User: The target is the Growth arrest-specific protein 1 homolog from Caenorhabditis elegans.

Target sequence: QEASEACTKALTDCENDLECQNRLAPLMAACSTNTCQPQCRSAVLNVYQNKLGRILLRSDATCIPGRDELRTCNFLPAESTVHCSLGKLACEGDLQCNSKFGVFMSECEADAARGACTDKCKTLLNQTIETSVGSVFSNCTCTARDDQLCTNLKDNLLGVCLKNTPGVTLSPSDNSITDAPGGNDLAD

Starting binder: MMTREEFKQAVLEALRRMRRKNKKMHFQMMREIEESPKGTKEQLREVIAEYERRMAQFDQMIEFVENQ

Predicted starting complex, target first:
């Protein structure tokens, strides 16, 4: 309920910086409806692109009036599972993660859009996930139903490559299916 | 738990605080242009105009939140 000193300092720093303030003010206005609307989500991601904005939002956020909405939308990573779009931005701001993710995107995005993920692409994504920042891609989430950018990233890119084995078709049932790998038969 | 009115007022206070900081910077630029060489004044006029646009944007955001 009371704002921490760390959050208050970060807020003051952002408000005193013209670039950070330009991003923060739209967040304050757009995240005032408690409904996690696209305008709020876009404004939050825009704040995360600024260094001082990241410091503010990665604090405990106790000084931000829209904190509960941000938490519900998964934009407060210290307190919830990370929103996949936020994870992507965090990765892009980290030299190690961005390098690995960039290669993954360059090699694999088109195939993933078709539902395919080669062993090479699974390796490239795993290398991204093995970076400190990139580990978020293993379990990031999308809360809002209309968040198509997030769900495309989660389901149609990351999820395609995080599924078990490309080239092996599994039945809907893990135990009986038609296509279970392995097994004493040819279920592999 | 914050009521809707308390939440609204907290947002408005943050927006008004930022607007006050922009007004302070605008005032400082207005003082600086009076002392500046002729060639620099055009650049400062652009900066002053930008702060005026920003204050108008804050006014629009504040009005939006007030009408929530």
């Amino acid at each position: 309920q009371e704002a921490s000193e760390a959050c208050t300092k970060a807020l003051t720093d952002c408000e005193n910086d013209l670039e950070c303030q330009n991003r923060l003010a739209p967040l304050m206005a757009a995240c005032s409806t408690n409904t996690c609307q696209p305008q709020c989500r876009s404004a939050v991601l825009n704040v995360y692109q600024n260094k001082l904005g990241r410091i503010l939002l990665r604090s405990d956020a106790t000084c931000i009036p829209g904190r509960d909405e941000l938490r519900t939308c998964n934009f407060l990573p210290a307190e919830s599972t990370v929103h996949c779009s936020l994870g992507k931005l965090a990765c892009e701001g980290d030299l190690q993660c961005n390098s690995k993710f960039g290669v993954f995107m360059s090699e694999c995005e088109a195939d993933a859009a078709r539902g395919a993920c080669t062993d090479k692409c699974k390796t490239l994504l795993n290398q991204t996930i093995e970076t400190s920042v990139g580990s978020v891609f293993s379990n990031c989430t999308c809360t809002a139903r209309d968040d198509q950018l997030c769900t495309n990233l989660k389901d149609n890119l990351l999820g395609v490559c995080l599924k078990n084995t490309p080239g092996v078709t599994l039945s809907p049932s893990d135990n009986s299916i038609t296509d279970a790998p392995g097994g004493n038969d040819l279920a592999d | 738990m914050m009521t809707r009115e308390e939440f609204k007022q907290a947002v408005l206070e943050a927006l008004r605080r930022m607007r006050r900081k922009n007004k302070k910077m605008h005032f400082q630029m207005m003082r600086e242009i009076e002392e500046s060489p002729k060639g620099t004044k055009e650049q400062l006029r652009e900066v002053i105009a930008e702060y005026e646009r920003r204050m108008a944007q804050f006014d629009q955001m504040i009005e939006f939140v007030e009408n929530q």

Reply: Every structure and binding outcome here comes from computation, not from measurement.

User: What does Phe58Ser do to the binder?

Reply: Predicted affinity falls sharply. Phe58, on the binder's second helix, rests against the target's Ala25, and with serine the model finds no reliable binding pose. A small polar side chain probably cannot replace that nonpolar cover. The starting design remains the baseline.

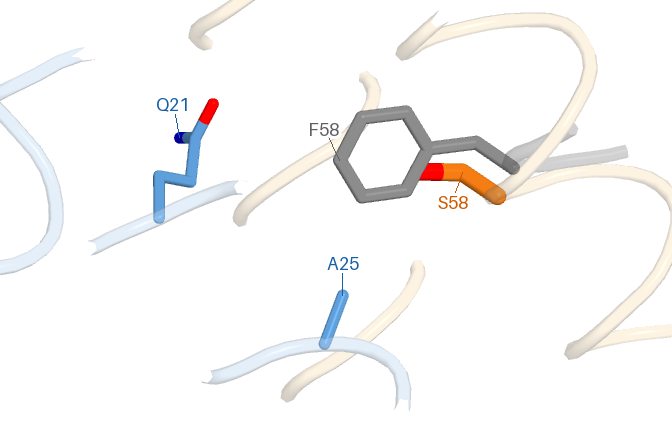
Phe58Ser, with the old side chain gray, the new one orange, and target residues Gln21 and Ala25 blue. The close-ups each come from a single predicted structure, whose polar contacts are dashed; the text follows the consensus of the predictions, so the two can differ.

User: And Met18His?

Reply: This mutant is predicted to bind far worse and is dropped. From the first helix, Met18 reaches the target's Glu15, Gln21, Leu24 and Ala25. Histidine leaves the binder's placement uncertain, perhaps because a rigid, polar ring cannot follow that surface as flexible methionine does.

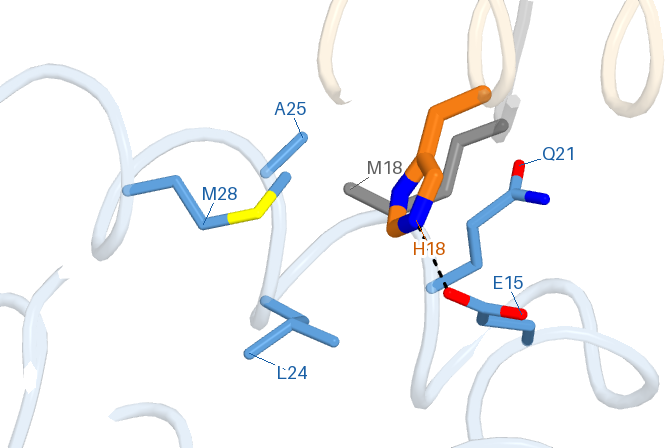
Met18His beside target Glu15, Gln21, Leu24, Ala25 and Met28.

User: What about Met18Gln/Lys21Tyr?

Reply: It is much less likely to bind, by the model, so the baseline stands. Besides replacing Met18, it removes a lysine that forms a salt bridge with target Glu15 and a hydrogen bond with target Asn16. No dependable pose emerges, and either edit could be responsible.

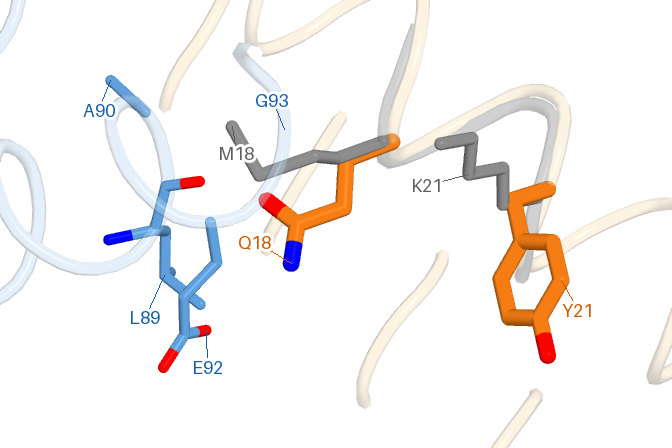
Met18Gln/Lys21Tyr, with the old binder overlaid on the new pose near target Leu89, Ala90, Glu92 and Gly93.

User: How does Phe7Leu/Met61Ile fare?

Reply: Predicted affinity falls steeply, and neither edit is kept. The binder's Phe7 lies against target Ser32, Pro65 and Gly66, while its Met61 covers target Ala25, Pro26 and Ala29. Both replacements are hydrophobic, suggesting a problem of shape, but the new pose is too uncertain to show where.

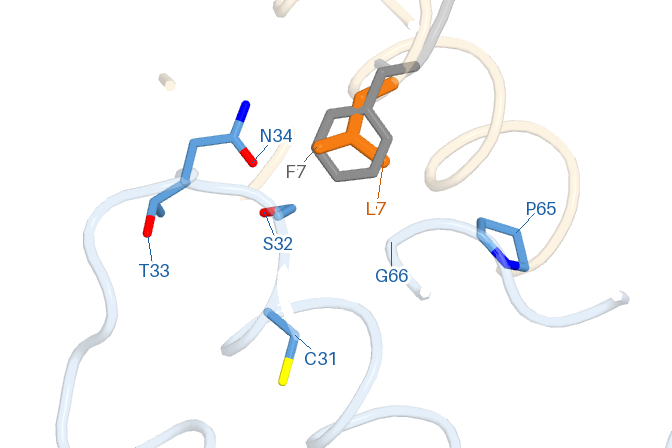
Phe7Leu among target residues including Ser32, Pro65 and Gly66.

User: Val65Asn?

Reply: The mutant is predicted to bind much worse and is set aside. Val65, late in the second helix, makes a nonpolar contact with target Ala29. Asparagine yields no trustworthy complex, plausibly because its amide is poorly suited to facing a methyl group.

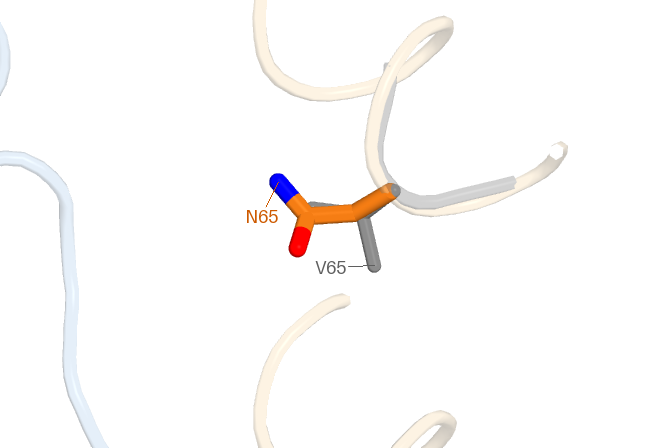
Val65Asn, with the old binder overlaid on the new pose.

User: What happens with Ala10Trp/Ala14Phe?

Reply: By the model, this one is far less likely to bind, and the baseline holds. The binder's Ala10 touches target Pro65, and its Ala14 touches target Met28. With two large rings there, no convincing pose appears. One or both may crowd a closely fitting surface.

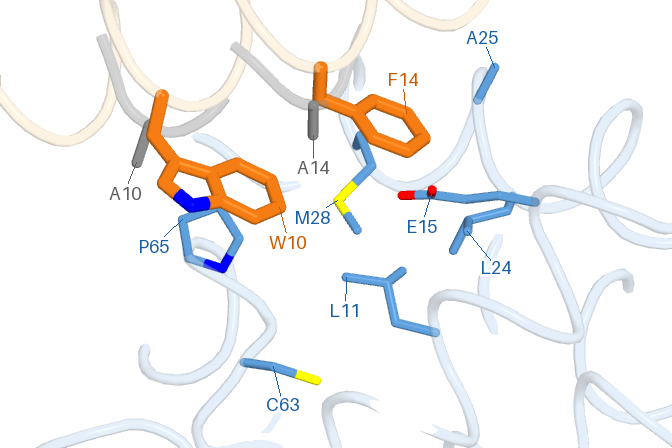
Ala10Trp/Ala14Phe with target residues including Leu24, Met28 and Pro65.

User: And Arg17Asn?

Reply: Predicted affinity falls a long way, so arginine stays. It lies along the target's Glu15 and pairs with its negative charge. Short, neutral asparagine cannot form that salt bridge, which may be why the model cannot place this mutant reliably.

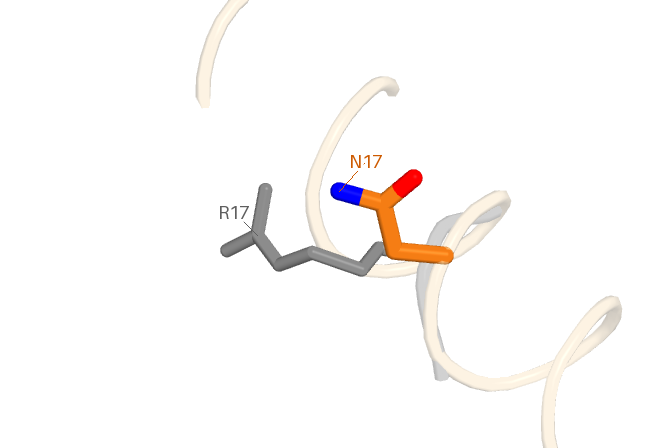
Arg17Asn, with the old binder superimposed on the new pose.

User: What does Phe7Arg do?

Reply: It is predicted to bind far better and becomes the baseline. Arginine keeps the contacts with target Ser32 and Pro65, gives up the one with Gly66, and hydrogen-bonds to the backbone of Ser32. That bond may help, or these loop residues may simply accommodate a flexible chain more easily than an aromatic ring.

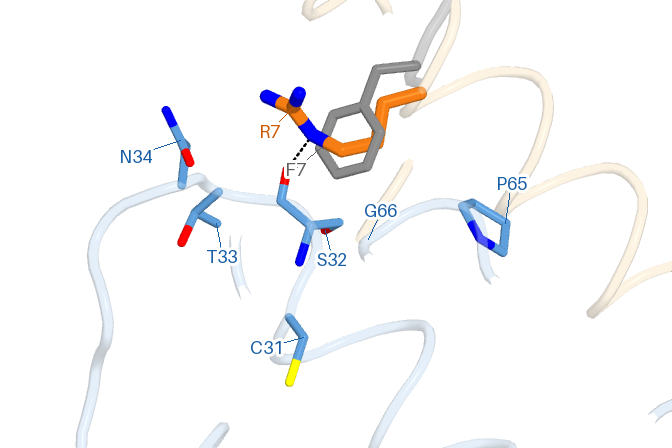
Phe7Arg beside target residues including Ser32, Pro65 and Gly66.

User: How about Phe64Tyr/Gln68Ser?

Reply: Predicted affinity hardly moves, and the edits are not retained. The binder's Phe64 sits against target Ala29, which tyrosine only grazes. At the binder's tip, Gln68 brushes target Thr33, while serine finds no lasting partner. These contacts appear peripheral.

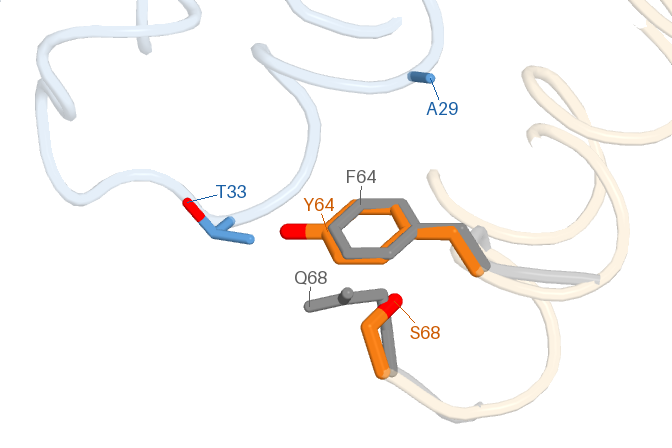
Phe64Tyr/Gln68Ser with target Ala29 and Thr33.

User: And Glu34Leu/Phe64Tyr?

Reply: This mutant is predicted to bind about as well as the baseline, which stays. Binder position 34 has no stable target contact either way, and Tyr64 skims target Ala29, Thr33 and Gln39. Elsewhere, gains such as binder Val11 meeting target Ser32 may offset the loss of binder Arg54's hydrogen bonds to target Gln21 and Asn22.

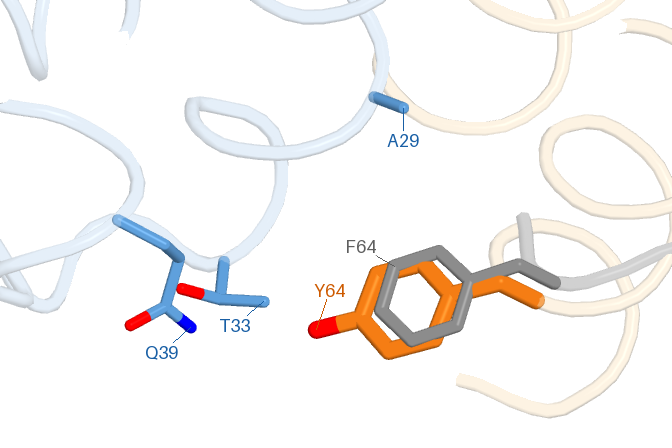
Phe64Tyr with target Ala29, Thr33 and Gln39.

User: What about Arg7Leu/Gln43Lys?

Reply: Predicted affinity rises slightly, and both edits enter the baseline. Leucine still meets target Ser32 and Pro65 without the backbone hydrogen bond, so that bond seems dispensable. Binder Val11 loses touch with target Pro65, and neither residue at binder position 43 engages the target consistently. The contacts do not explain the gain, and neither edit can be credited alone. Leucine's acceptability here does cast suspicion on Met61Ile in the earlier pair.

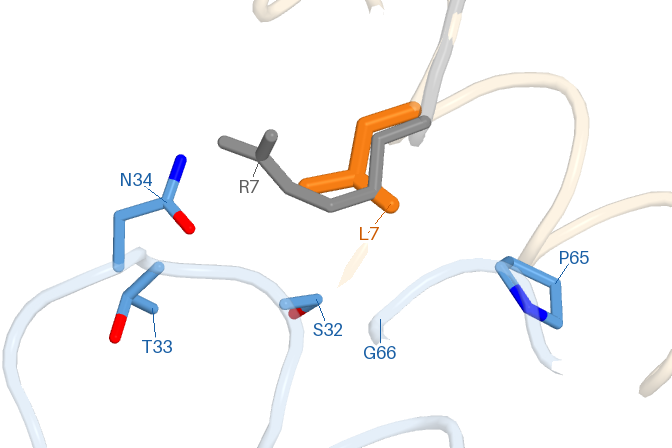
Arg7Leu near target Ser32, Thr33, Asn34, Pro65 and Gly66.

User: Ile33Leu/Met61Tyr?

Reply: It is about equally likely to bind, by the model, leaving the baseline unchanged. Tyrosine covers target Ala25, Pro26 and Ala29 as methionine does, suggesting room for a ring. Binder position 33 has no regular target partner before or after, and added contacts from binder Val11 and Arg17 bring no clear benefit.

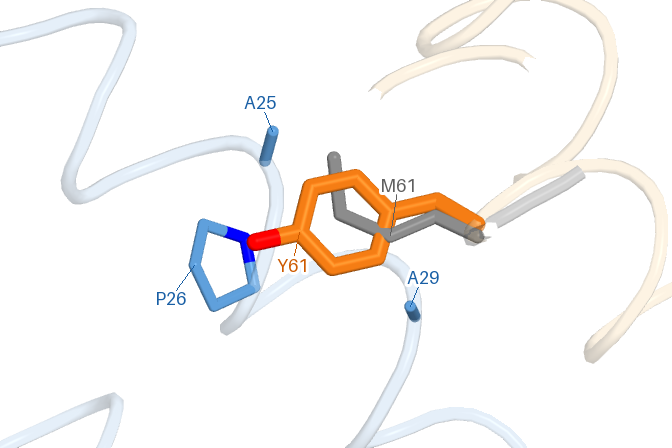
Met61Tyr with target Ala25, Pro26 and Ala29.

User: How does Arg54Tyr fare?

Reply: It is predicted to bind far worse and is discarded. On the second helix, Arg54 leans on target Leu18 and hydrogen-bonds to target Gln21 and Asn22. Tyrosine keeps Leu18 and Asn22, loses Gln21 and reaches target Arg145, while binder Arg4 picks up the target's terminal Ala187 and Asp188. These new partners suggest a shifted pose, though the contacts alone do not explain so large a drop.

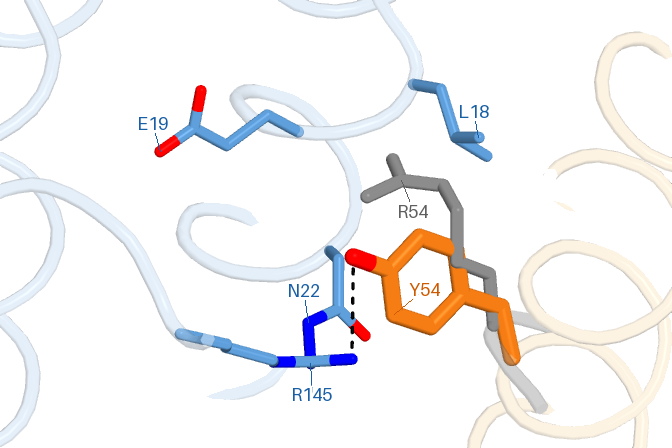
Arg54Tyr, with the old binder overlaid on the new pose near target Leu18, Glu19, Asn22 and Arg145.

User: And Ile33Leu by itself?

Reply: Predicted affinity stays about level, so the edit is left out. Neither side chain makes a persistent target contact. Elsewhere, binder Arg17 and Lys21 settle against target Glu15, but the lysine's salt bridge disappears, as does binder Met61's contact with target Ala29.

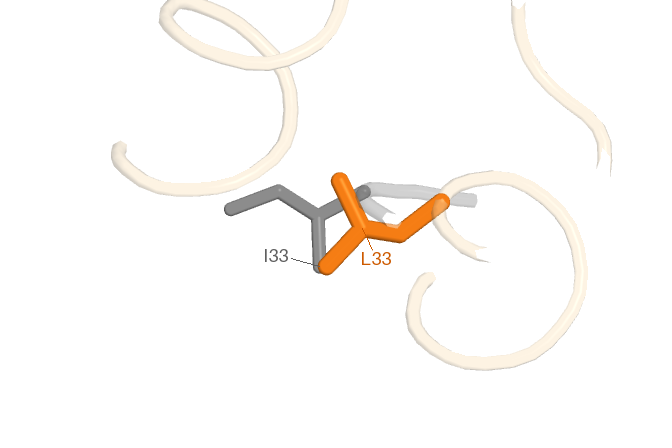
Ile33Leu in close-up, with no target residue near enough to draw.

User: What does Phe58Leu do?

Reply: This mutant is predicted to bind slightly better and becomes the baseline. Phenylalanine presses against target Gln21 and Ala25, whereas leucine only brushes them. Binder Lys21 gains packing with target Glu15, and binder Arg54 does so with target Asn22 while losing its hydrogen bond to target Gln21. Given the serine result, this position may need hydrophobic character more than a ring.

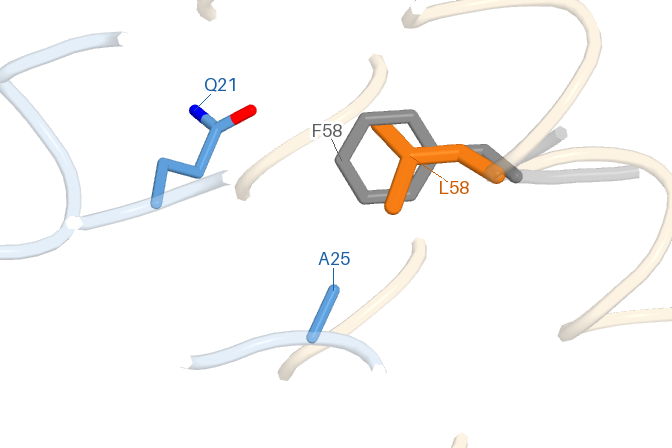
Phe58Leu beside target Gln21 and Ala25.

User: Which design is best overall?

Reply: The one carrying Phe7Leu/Gln43Lys/Phe58Leu relative to the start. It is predicted to bind far better than the starting binder, with a confidently modelled interface.

Its sequence: MMTREELKQAVLEALRRMRRKNKKMHFQMMREIEESPKGTKEKLREVIAEYERRMAQLDQMIEFVENQ

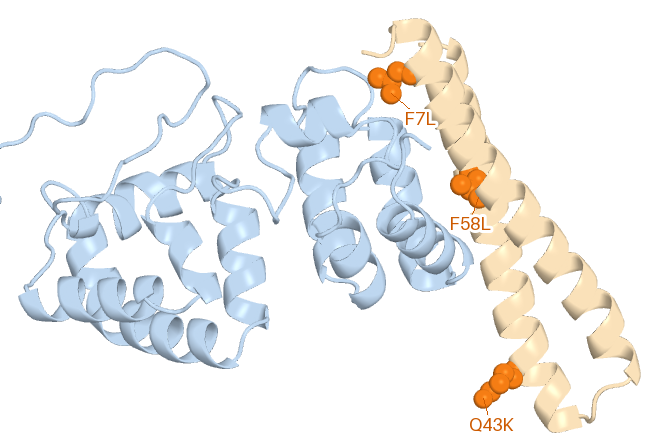
The whole complex, with the target pale blue, the binder pale orange and the side chains changed by Phe7Leu/Gln43Lys/Phe58Leu as orange spheres.

User: What does this target want from a binder?

Reply: The predictions favor a nonpolar face over the target's Ala25, Pro26, Met28 and Ala29, supplied by binder Val11, Ala14, Leu15, Met18, Met61 and Val65. Binder position 58 does best with leucine, and position 61 appears to tolerate tyrosine. Against target Ser32 and Pro65, the preferred designs carry arginine or leucine at binder position 7.

They also favor positive charges at binder positions 17 and 21 facing target Glu15, and arginine at position 54 beside target Leu18 and Asn22. They argue against polar replacements at binder positions 18, 58 and 65, asparagine at 17, tyrosine at 54, large rings at 10 and 14 together and, more tentatively, isoleucine at 61.